Target, a YafQ family toxin of a gammaproteobacterial type II toxin-antitoxin system: MRRSCSRTSAYDVPAGRTHRFKKDVALARRRGKDLSKLRHILERLIAEEPLSDRHRDHPLIGDDVGRSECRVEPDWLLLYKLEGEDIIFERTGPHADLFR

Starting nanobody: QVQLQESGGGLVQAGGSLRLSCAASGGTSSLGVMGWFRQAPGKEREFVAASSRSGRNTYYADSVRGRFTISRDNAKNTVYLEMNSLKPEDTAVYYCAAGTGLTRQALRESNVRFWGQGTQVTVSS

Predicted complex (target, then binder):
Amino acid sequence: MRRSCSRTSAYDVPAGRTHRFKKDVALARRRGKDLSKLRHILERLIAEEPLSDRHRDHPLIGDDVGRSECRVEPDWLLLYKLEGEDIIFERTGPHADLFR
Amino acid sequence: QVQLQESGGGLVQAGGSLRLSCAASGGTSSLGVMGWFRQAPGKEREFVAASSRSGRNTYYADSVRGRFTISRDNAKNTVYLEMNSLKPEDTAVYYCAAGTGLTRQALRESNVRFWGQGTQVTVSS
């Protein structure tokens, strides 16, 4: 079977999702959140495409050093970190759930 | 501990060119966006250029667009700034900057995680 030389996957950075992240997504679904918004941001980060300023991608400090946060919505956060060539999606949800 | 070391600064005539380098060492697996800021005497430090982790996306301040080119060699953990058509207004200390995030927002000055020591660029008329 012949493979195409033109590969869209050339823009995809390897990505992982923690067990806790998967549970967080399931909870967001049960709470009625629009998961297409989350998927959009994940896809942009994996492709290293720009996010609009309202998503406020920034590093965390203190006990969360080494992690970055961005906003899917004002009180719907996504936490990730970089490990070598990989992006690790760690948590998603309201501030109170992630930082209590 | 990530360390950033700039090189390539110096004195150049207006219209000339310089190439700055910034080599990153120590814990570089967490580095995302990298780029350059500059500070002229008596002015606030300002953004110059940034490169995404893969080098696929580049960003420039309006004052340097078309004259400066940022590039990146991840095998060497090094980011470069090619500066062409230099003007006296480009005279400044140039600082390498690095963040741990993936987007340009991670290199807003308040979000920069690591700074180099700076290298002087002086453009005489």

The nanobody's CDR2 meets the target's loop at Glu48, and CDR1 reaches target Gly84. CDR3 covers a hydrophobic patch (Leu45, Tyr80, Leu82, Ile87) and the stretch from Leu51 to Pro59. Numbering is sequential along each chain, and every mutation is in the nanobody.

All structures and outcomes here are computed, with binding inferred from how the modelled interfaces score. Each trial is compared with the reference, the best design so far.

## Trial 1

What does p.Ser29Lys/p.Tyr59Phe do in CDR1 and CDR2?

Result: Predicted binding is stronger, and this becomes the reference. Lys29 keeps serine's backbone hydrogen bond to target Gly84 and adds packing there. Phe59 rests against target Pro50, which tyrosine only grazed. Either could be responsible.

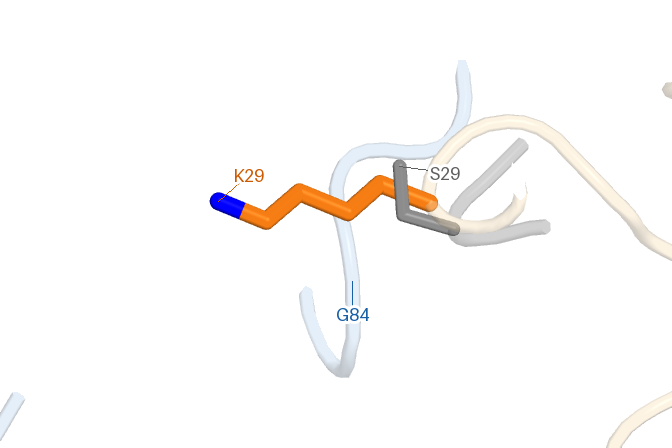
The p.Ser29Lys site beside target Gly84, with the old side chain gray, the new one orange and target residues blue. Only one of the repeated predictions is pictured each time, with dashes for its possible hydrogen bonds; a bond that most other predictions lack is treated as absent in the text.

## Trial 2

How does p.Arg56Tyr/p.Gly101Arg/p.Gln105Phe fare across CDR2 and CDR3?

Result: It is far inferior by the score, with no reliable pose. Arg56 hydrogen-bonded to the target backbone at Tyr11 and Ala47, and Gln105 at Leu51 and Ser52. Losing these bonds or crowding position 101 could each hurt.

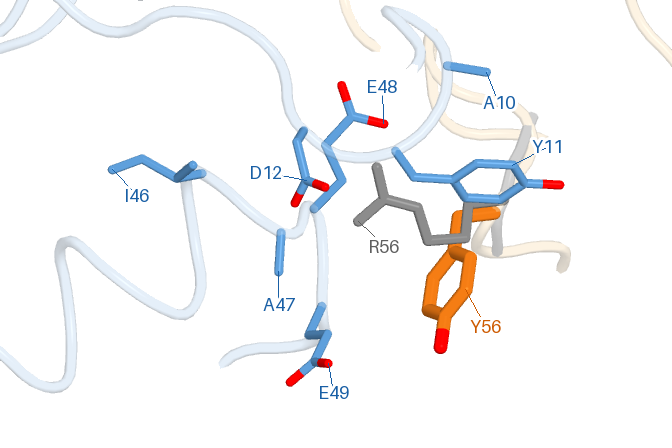
Overlay of p.Arg56Tyr on the earlier pose, near target Tyr11 and Ala47.

## Trial 3

What follows from p.Ala106His in CDR3?

Result: This variant is expected to be a much stronger binder and becomes the reference. Alanine hardly reached target Asp57. Histidine hydrogen-bonds to target Asp57, Ser68 and Tyr80 and packs along Asp57, His58 and Pro59. Its ring apparently fills a vacancy while supplying polar partners.

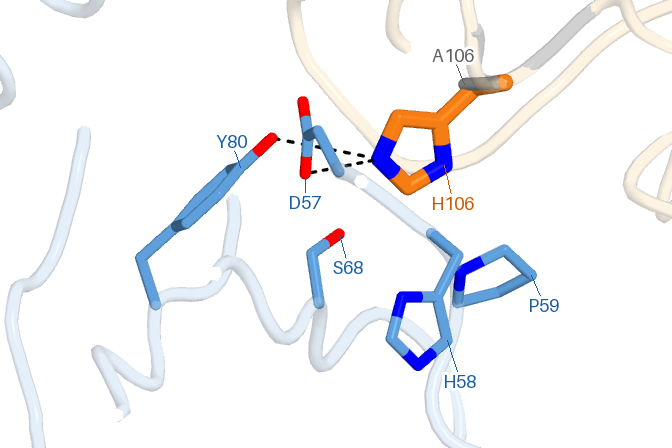
The p.Ala106His site among target Asp57, His58, Pro59, Ser68 and Tyr80.

## Trial 4

What about p.Leu31Tyr/p.Leu102Met/p.Asn111Asp, in CDR1 and CDR3?

Result: Predicted binding is far weaker, and placement is uncertain. Leu31 skimmed target Leu82, Leu102 occupied the hydrophobic patch, and Asn111 lay against target Pro59. The effects of added bulk, altered shape and negative charge cannot be separated.

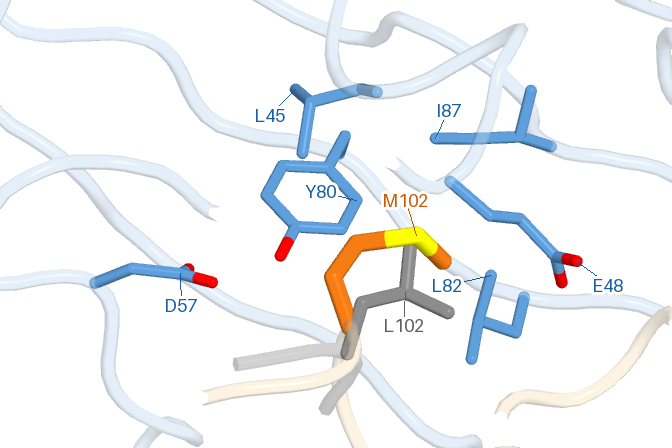
The p.Leu102Met site near target Leu45, Tyr80, Leu82 and Ile87.

## Trial 5

What does p.Leu102Arg do by itself?

Result: The variant is far inferior by the score and finds no dependable pose. Leucine packed into the hydrophobic patch and made a backbone hydrogen bond to target Tyr80. Introducing a charge may be costly in this design, but no modelled contacts establish why.

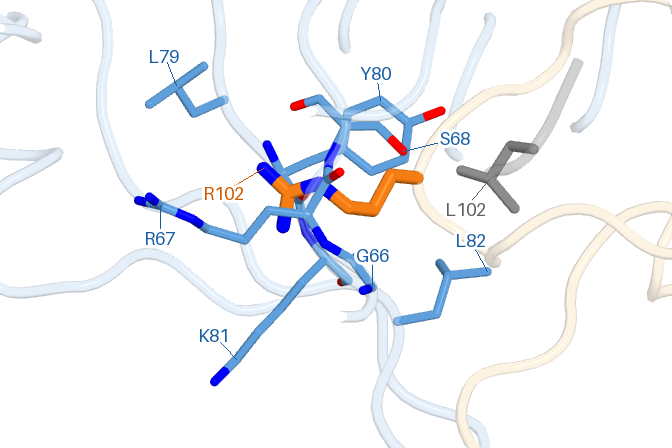
Overlay of p.Leu102Arg on the earlier pose, near target Ser68, Tyr80 and Leu82.

## Trial 6

How does CDR1 respond to p.Ser30Arg?

Result: Predicted binding is essentially unchanged, so the reference stays. Serine brushed target Leu82, whereas arginine hydrogen-bonds to the backbone of target Asp64. A bond at the rim may do little more than replace one to water.

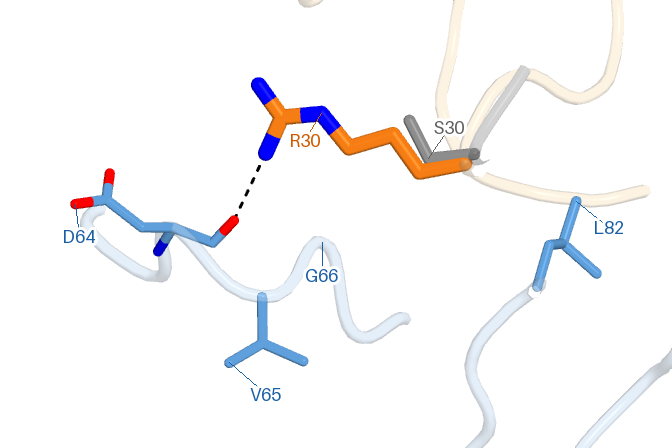
The p.Ser30Arg site near target Asp64 and Leu82.

## Trial 7

What happens with p.His106Leu?

Result: A much weaker binder is expected, with no convincing pose. Leucine offers bulk but cannot reproduce histidine's hydrogen bonds to target Asp57, Ser68 and Tyr80, suggesting that filling this space is not enough.

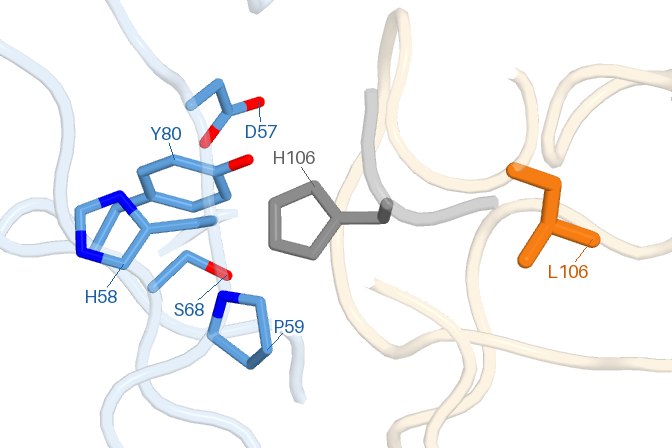
Overlay of p.His106Leu on the earlier pose, near target Asp57, Ser68 and Tyr80.

## Trial 8

What is the effect of p.Thr103Gly in CDR3?

Result: Predicted binding is much weaker. Threonine packed against target Leu51 and Asp57 and hydrogen-bonded to the latter; glycine offers only a backbone bond to Asp57. Nanobody Arg53, Gln105 and His106 also lose hydrogen bonds, suggesting that threonine steadies the wider interface.

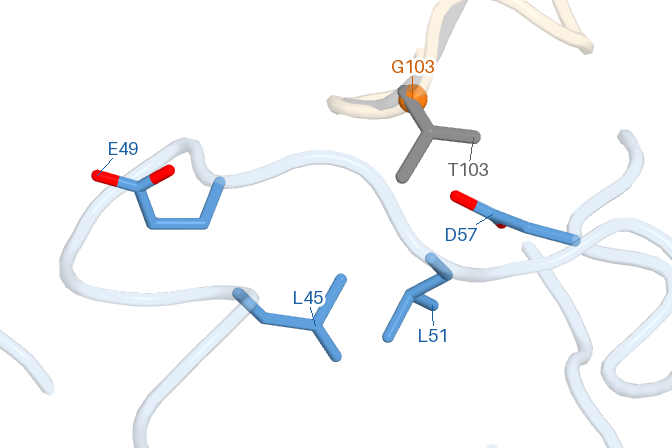
The p.Thr103Gly site beside target Leu51 and Asp57.

## Trial 9

And p.Thr103Ile at the same position?

Result: By the score it is far inferior, and its pose is unresolved. Isoleucine retains threonine's branching but is larger and lacks a hydroxyl for target Asp57. The position probably needs both compactness and polarity.

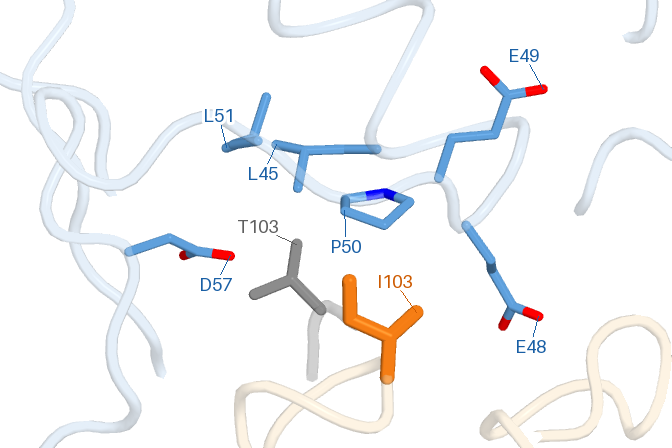
The p.Thr103Ile site near target Leu45, Leu51 and Asp57.

## Trial 10

How does p.Thr100Ile/p.His106Gln fare in CDR3?

Result: It is expected to be a far weaker binder and cannot be placed reliably. Thr100 lay loosely by target Pro59 and Leu82. Glutamine can hydrogen-bond but lacks the ring that His106 set against target His58 and Pro59. Either mutation may be to blame.

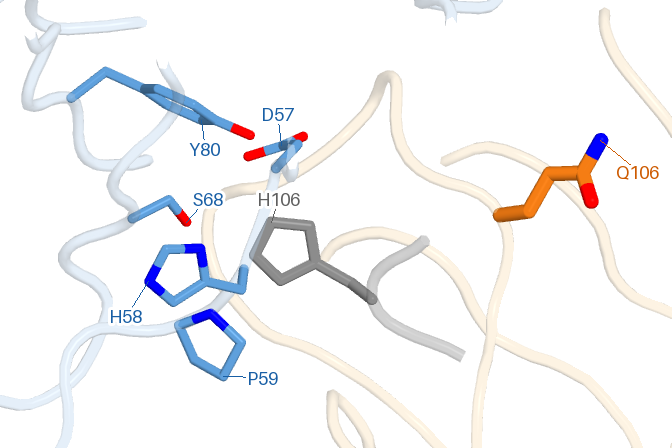
Overlay of p.His106Gln on the earlier pose, near target Asp57, His58 and Pro59.

## Trial 11

What comes of p.Ser30Met/p.Arg113Leu, in CDR1 and CDR3?

Result: The score is about level, and the reference stands. Met30 makes only glancing contact with the target, as serine did. Leu113 packs on target Pro59 like arginine, so charge seems unnecessary there. His106 loses its bond to target Ser68 without evident cost.

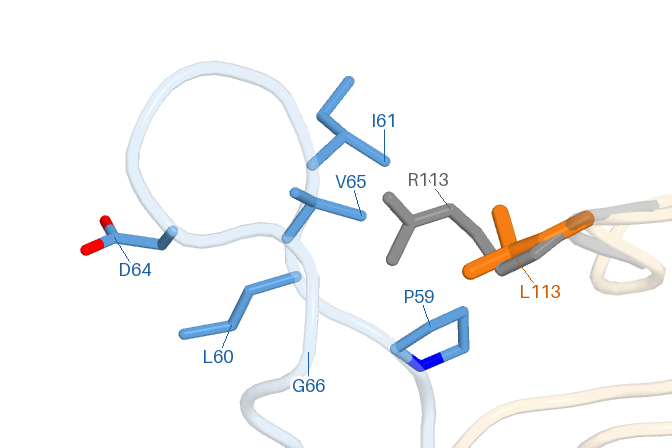
The p.Arg113Leu site near target Pro59 and Leu60.

## Trial 12

What does p.Lys29Ser/p.Leu102Arg/p.Arg108Tyr do across CDR1 and CDR3?

Result: It is superior by the score and becomes the reference. Arg102 keeps leucine's packing and backbone bond, adding a salt bridge to target Glu48 and hydrogen bonds to the backbone of target Leu45 and Glu85. Its long stem covers the patch while its charged tip finds polar partners.

Tyr108 replaces a salt bridge to target Asp53 with a hydrogen bond, and Ser29 still bonds to target Gly84. Nanobody Arg53 shifts to a salt bridge with target Glu85, while His106 loses its bond to target Ser68.

Since p.Leu102Arg alone fared poorly, context matters. Removing positive charges at 29 and 108 may help accommodate it, but no mutation can take sole credit.

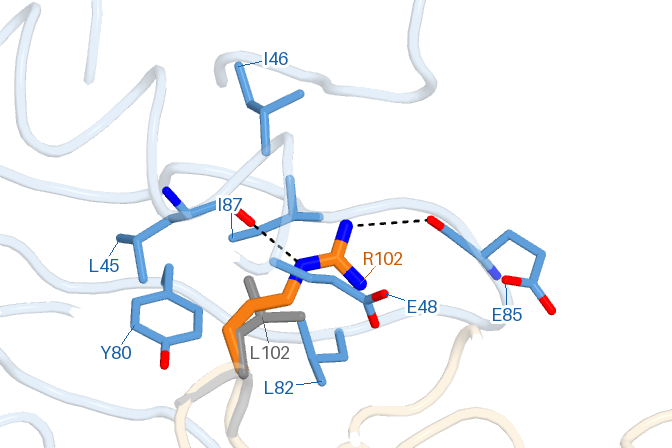
The p.Leu102Arg site among target Leu45, Glu48, Tyr80, Glu85 and Ile87.

## Trial 13

How does p.Thr103Gly behave in this reference?

Result: Predicted binding is weaker, though less drastically than before. Glycine gives up threonine's packing and hydrogen bond, scarcely meeting target Asp57. Arg102 loses packing on target Tyr80, and Gln105 loses bonds to the backbone of target Ser52 and Asp57, again suggesting that threonine supports its neighbours.

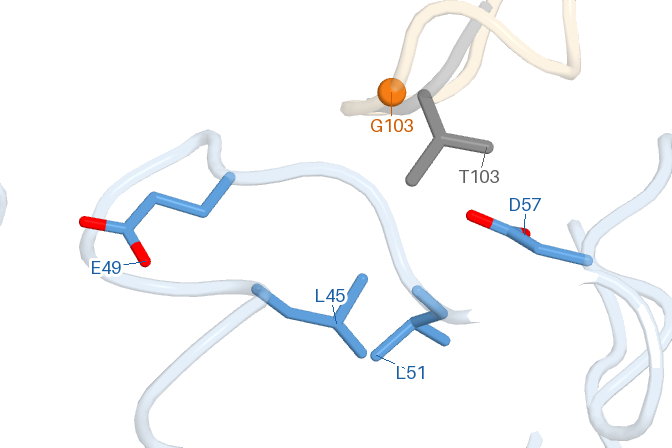
The p.Thr103Gly site near target Leu51 and Asp57.

## Trial 14

What follows from p.Gln105Lys/p.His106Ala in CDR3?

Result: The pair is far inferior by the score, with no trustworthy pose. Gln105 bonded to the target backbone at Leu51, Ser52 and Asp57, and lysine cannot mimic its amide. Alanine removes the ring that helped in trial 3, so lysine's own effect is unclear.

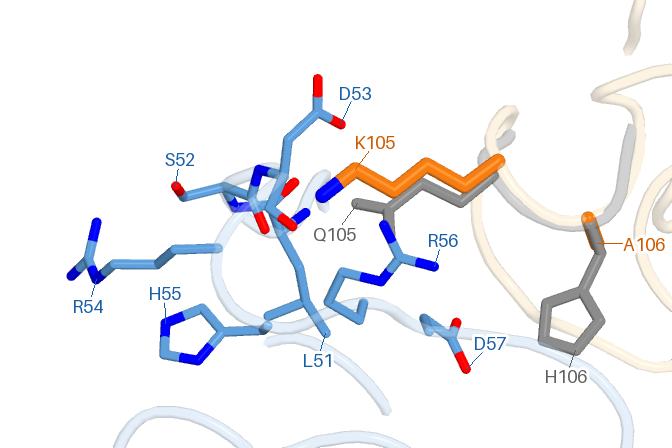
Overlay of p.Gln105Lys/p.His106Ala on the earlier pose, near target Leu51, Ser52 and Asp57.

## Trial 15

What does p.Gln105Phe do alone?

Result: Predicted binding is far weaker, and no settled pose emerges. Phenylalanine's bulky ring cannot hydrogen-bond, which probably leaves the target backbone at Leu51, Ser52 and Asp57 without glutamine's polar support.

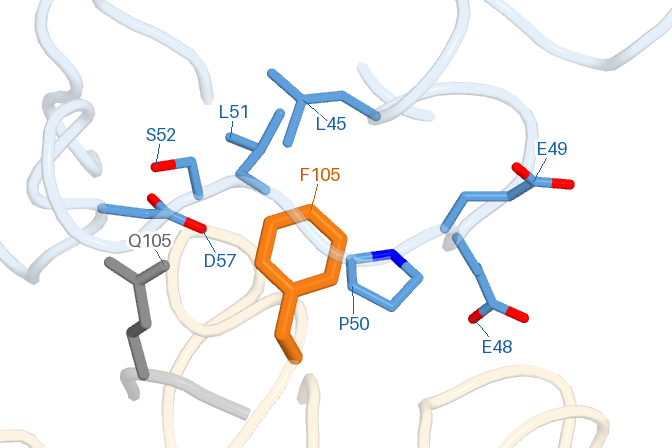
Overlay of p.Gln105Phe on the earlier pose, near target Leu51, Ser52 and Asp57.

## Trial 16

How does p.Gly32Leu fare in CDR1?

Result: The variant is expected to be a much weaker binder, with an uncertain pose. Glycine's faint contact with target Leu82 does not explain this. Leucine may crowd the interface or distort the loop.

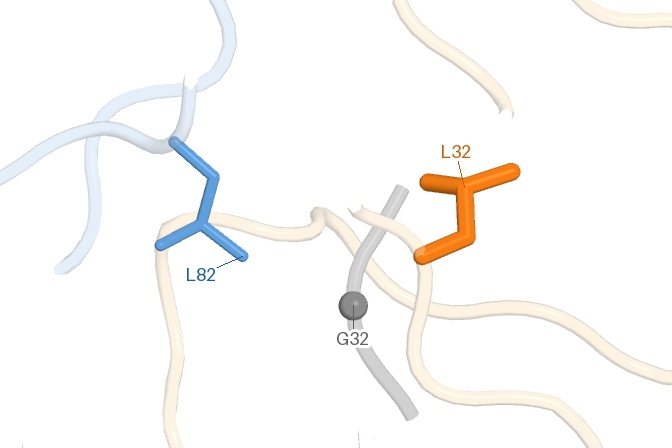
Overlay of p.Gly32Leu on the earlier pose, beside target Leu82.

## Trial 17

What is the effect of p.Ser52Tyr in CDR2?

Result: Predicted binding holds about steady, and the reference is retained. Tyrosine packs on target Glu48, as serine did. Arg102 trades a bond to the backbone of target Glu85 for one to Ile46, and nanobody Arg53 loses packing on target Gly84. The ring seems merely tolerated.

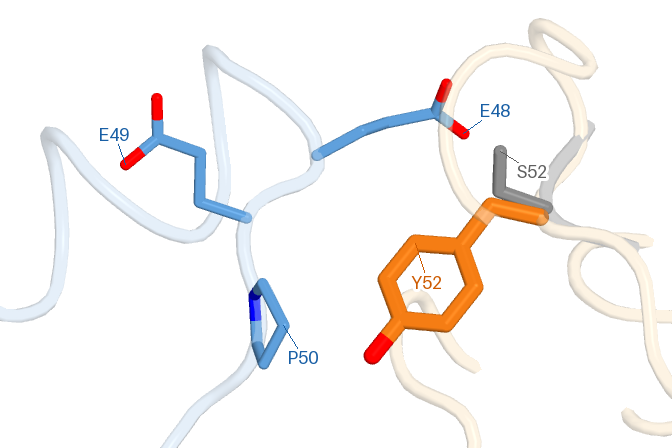
The p.Ser52Tyr site beside target Glu48, Glu49 and Pro50.

## Trial 18

What does p.Gly101Thr/p.Asn111Ile do in CDR3?

Result: It is much inferior by the score and lacks a credible pose. Gly101 lay close to target Ser68, Tyr80 and Leu82, and Asn111 rested on target Pro59. Either branched replacement could strain the loop, but neither is tested alone.

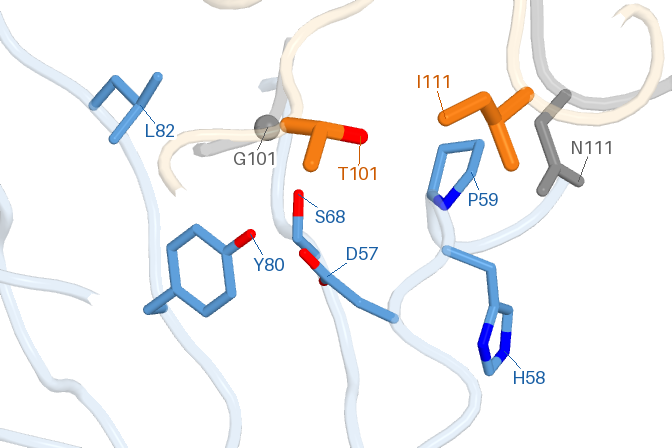
Overlay of p.Gly101Thr/p.Asn111Ile on the earlier pose, near target Pro59, Ser68, Tyr80 and Leu82.

## The design and its target

The best design comes from trial 12 and carries p.Tyr59Phe/p.Leu102Arg/p.Ala106His/p.Arg108Tyr relative to the start. Its predicted binding is far stronger, with a confidently modelled interface.

Final nanobody: QVQLQESGGGLVQAGGSLRLSCAASGGTSSLGVMGWFRQAPGKEREFVAASSRSGRNTFYADSVRGRFTISRDNAKNTVYLEMNSLKPEDTAVYYCAAGTGRTRQHLYESNVRFWGQGTQVTVSS

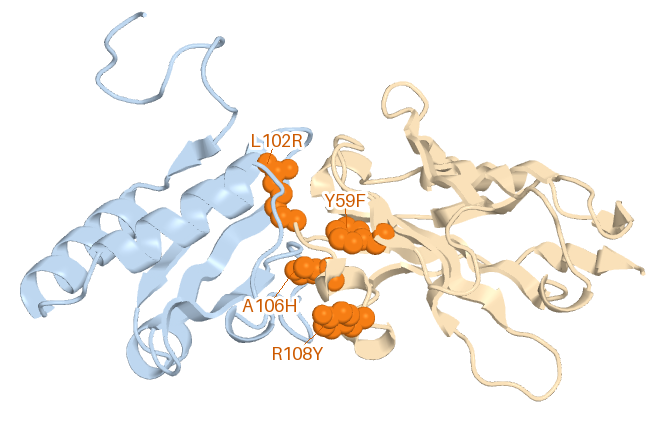
The final complex, with the target pale blue, the nanobody pale orange and side chains differing from the start as orange spheres.

The predictions favor a CDR3 that surrounds target Asp57 with well-fitted polar side chains: compact Thr103, Gln105 bonding to the target backbone, and His106 reaching target Tyr80 and packing against Pro59. Position 102 needs to cover the hydrophobic patch. Leucine does so, while arginine also reaches target Glu48 but is favored only alongside Ser29 and Tyr108. Nanobody Arg53, Ser54 and Asn57 supply further hydrogen bonds to target Glu48, though their importance is untested.

Nanobody positions 30, 52 and 113 appear tolerant. The predictions argue against nonpolar replacements at 103, 105 and 106, against removing the side chain at 103, and against enlarging Gly32. They more tentatively favor keeping Gly101 and Asn111, which are changed only alongside other residues.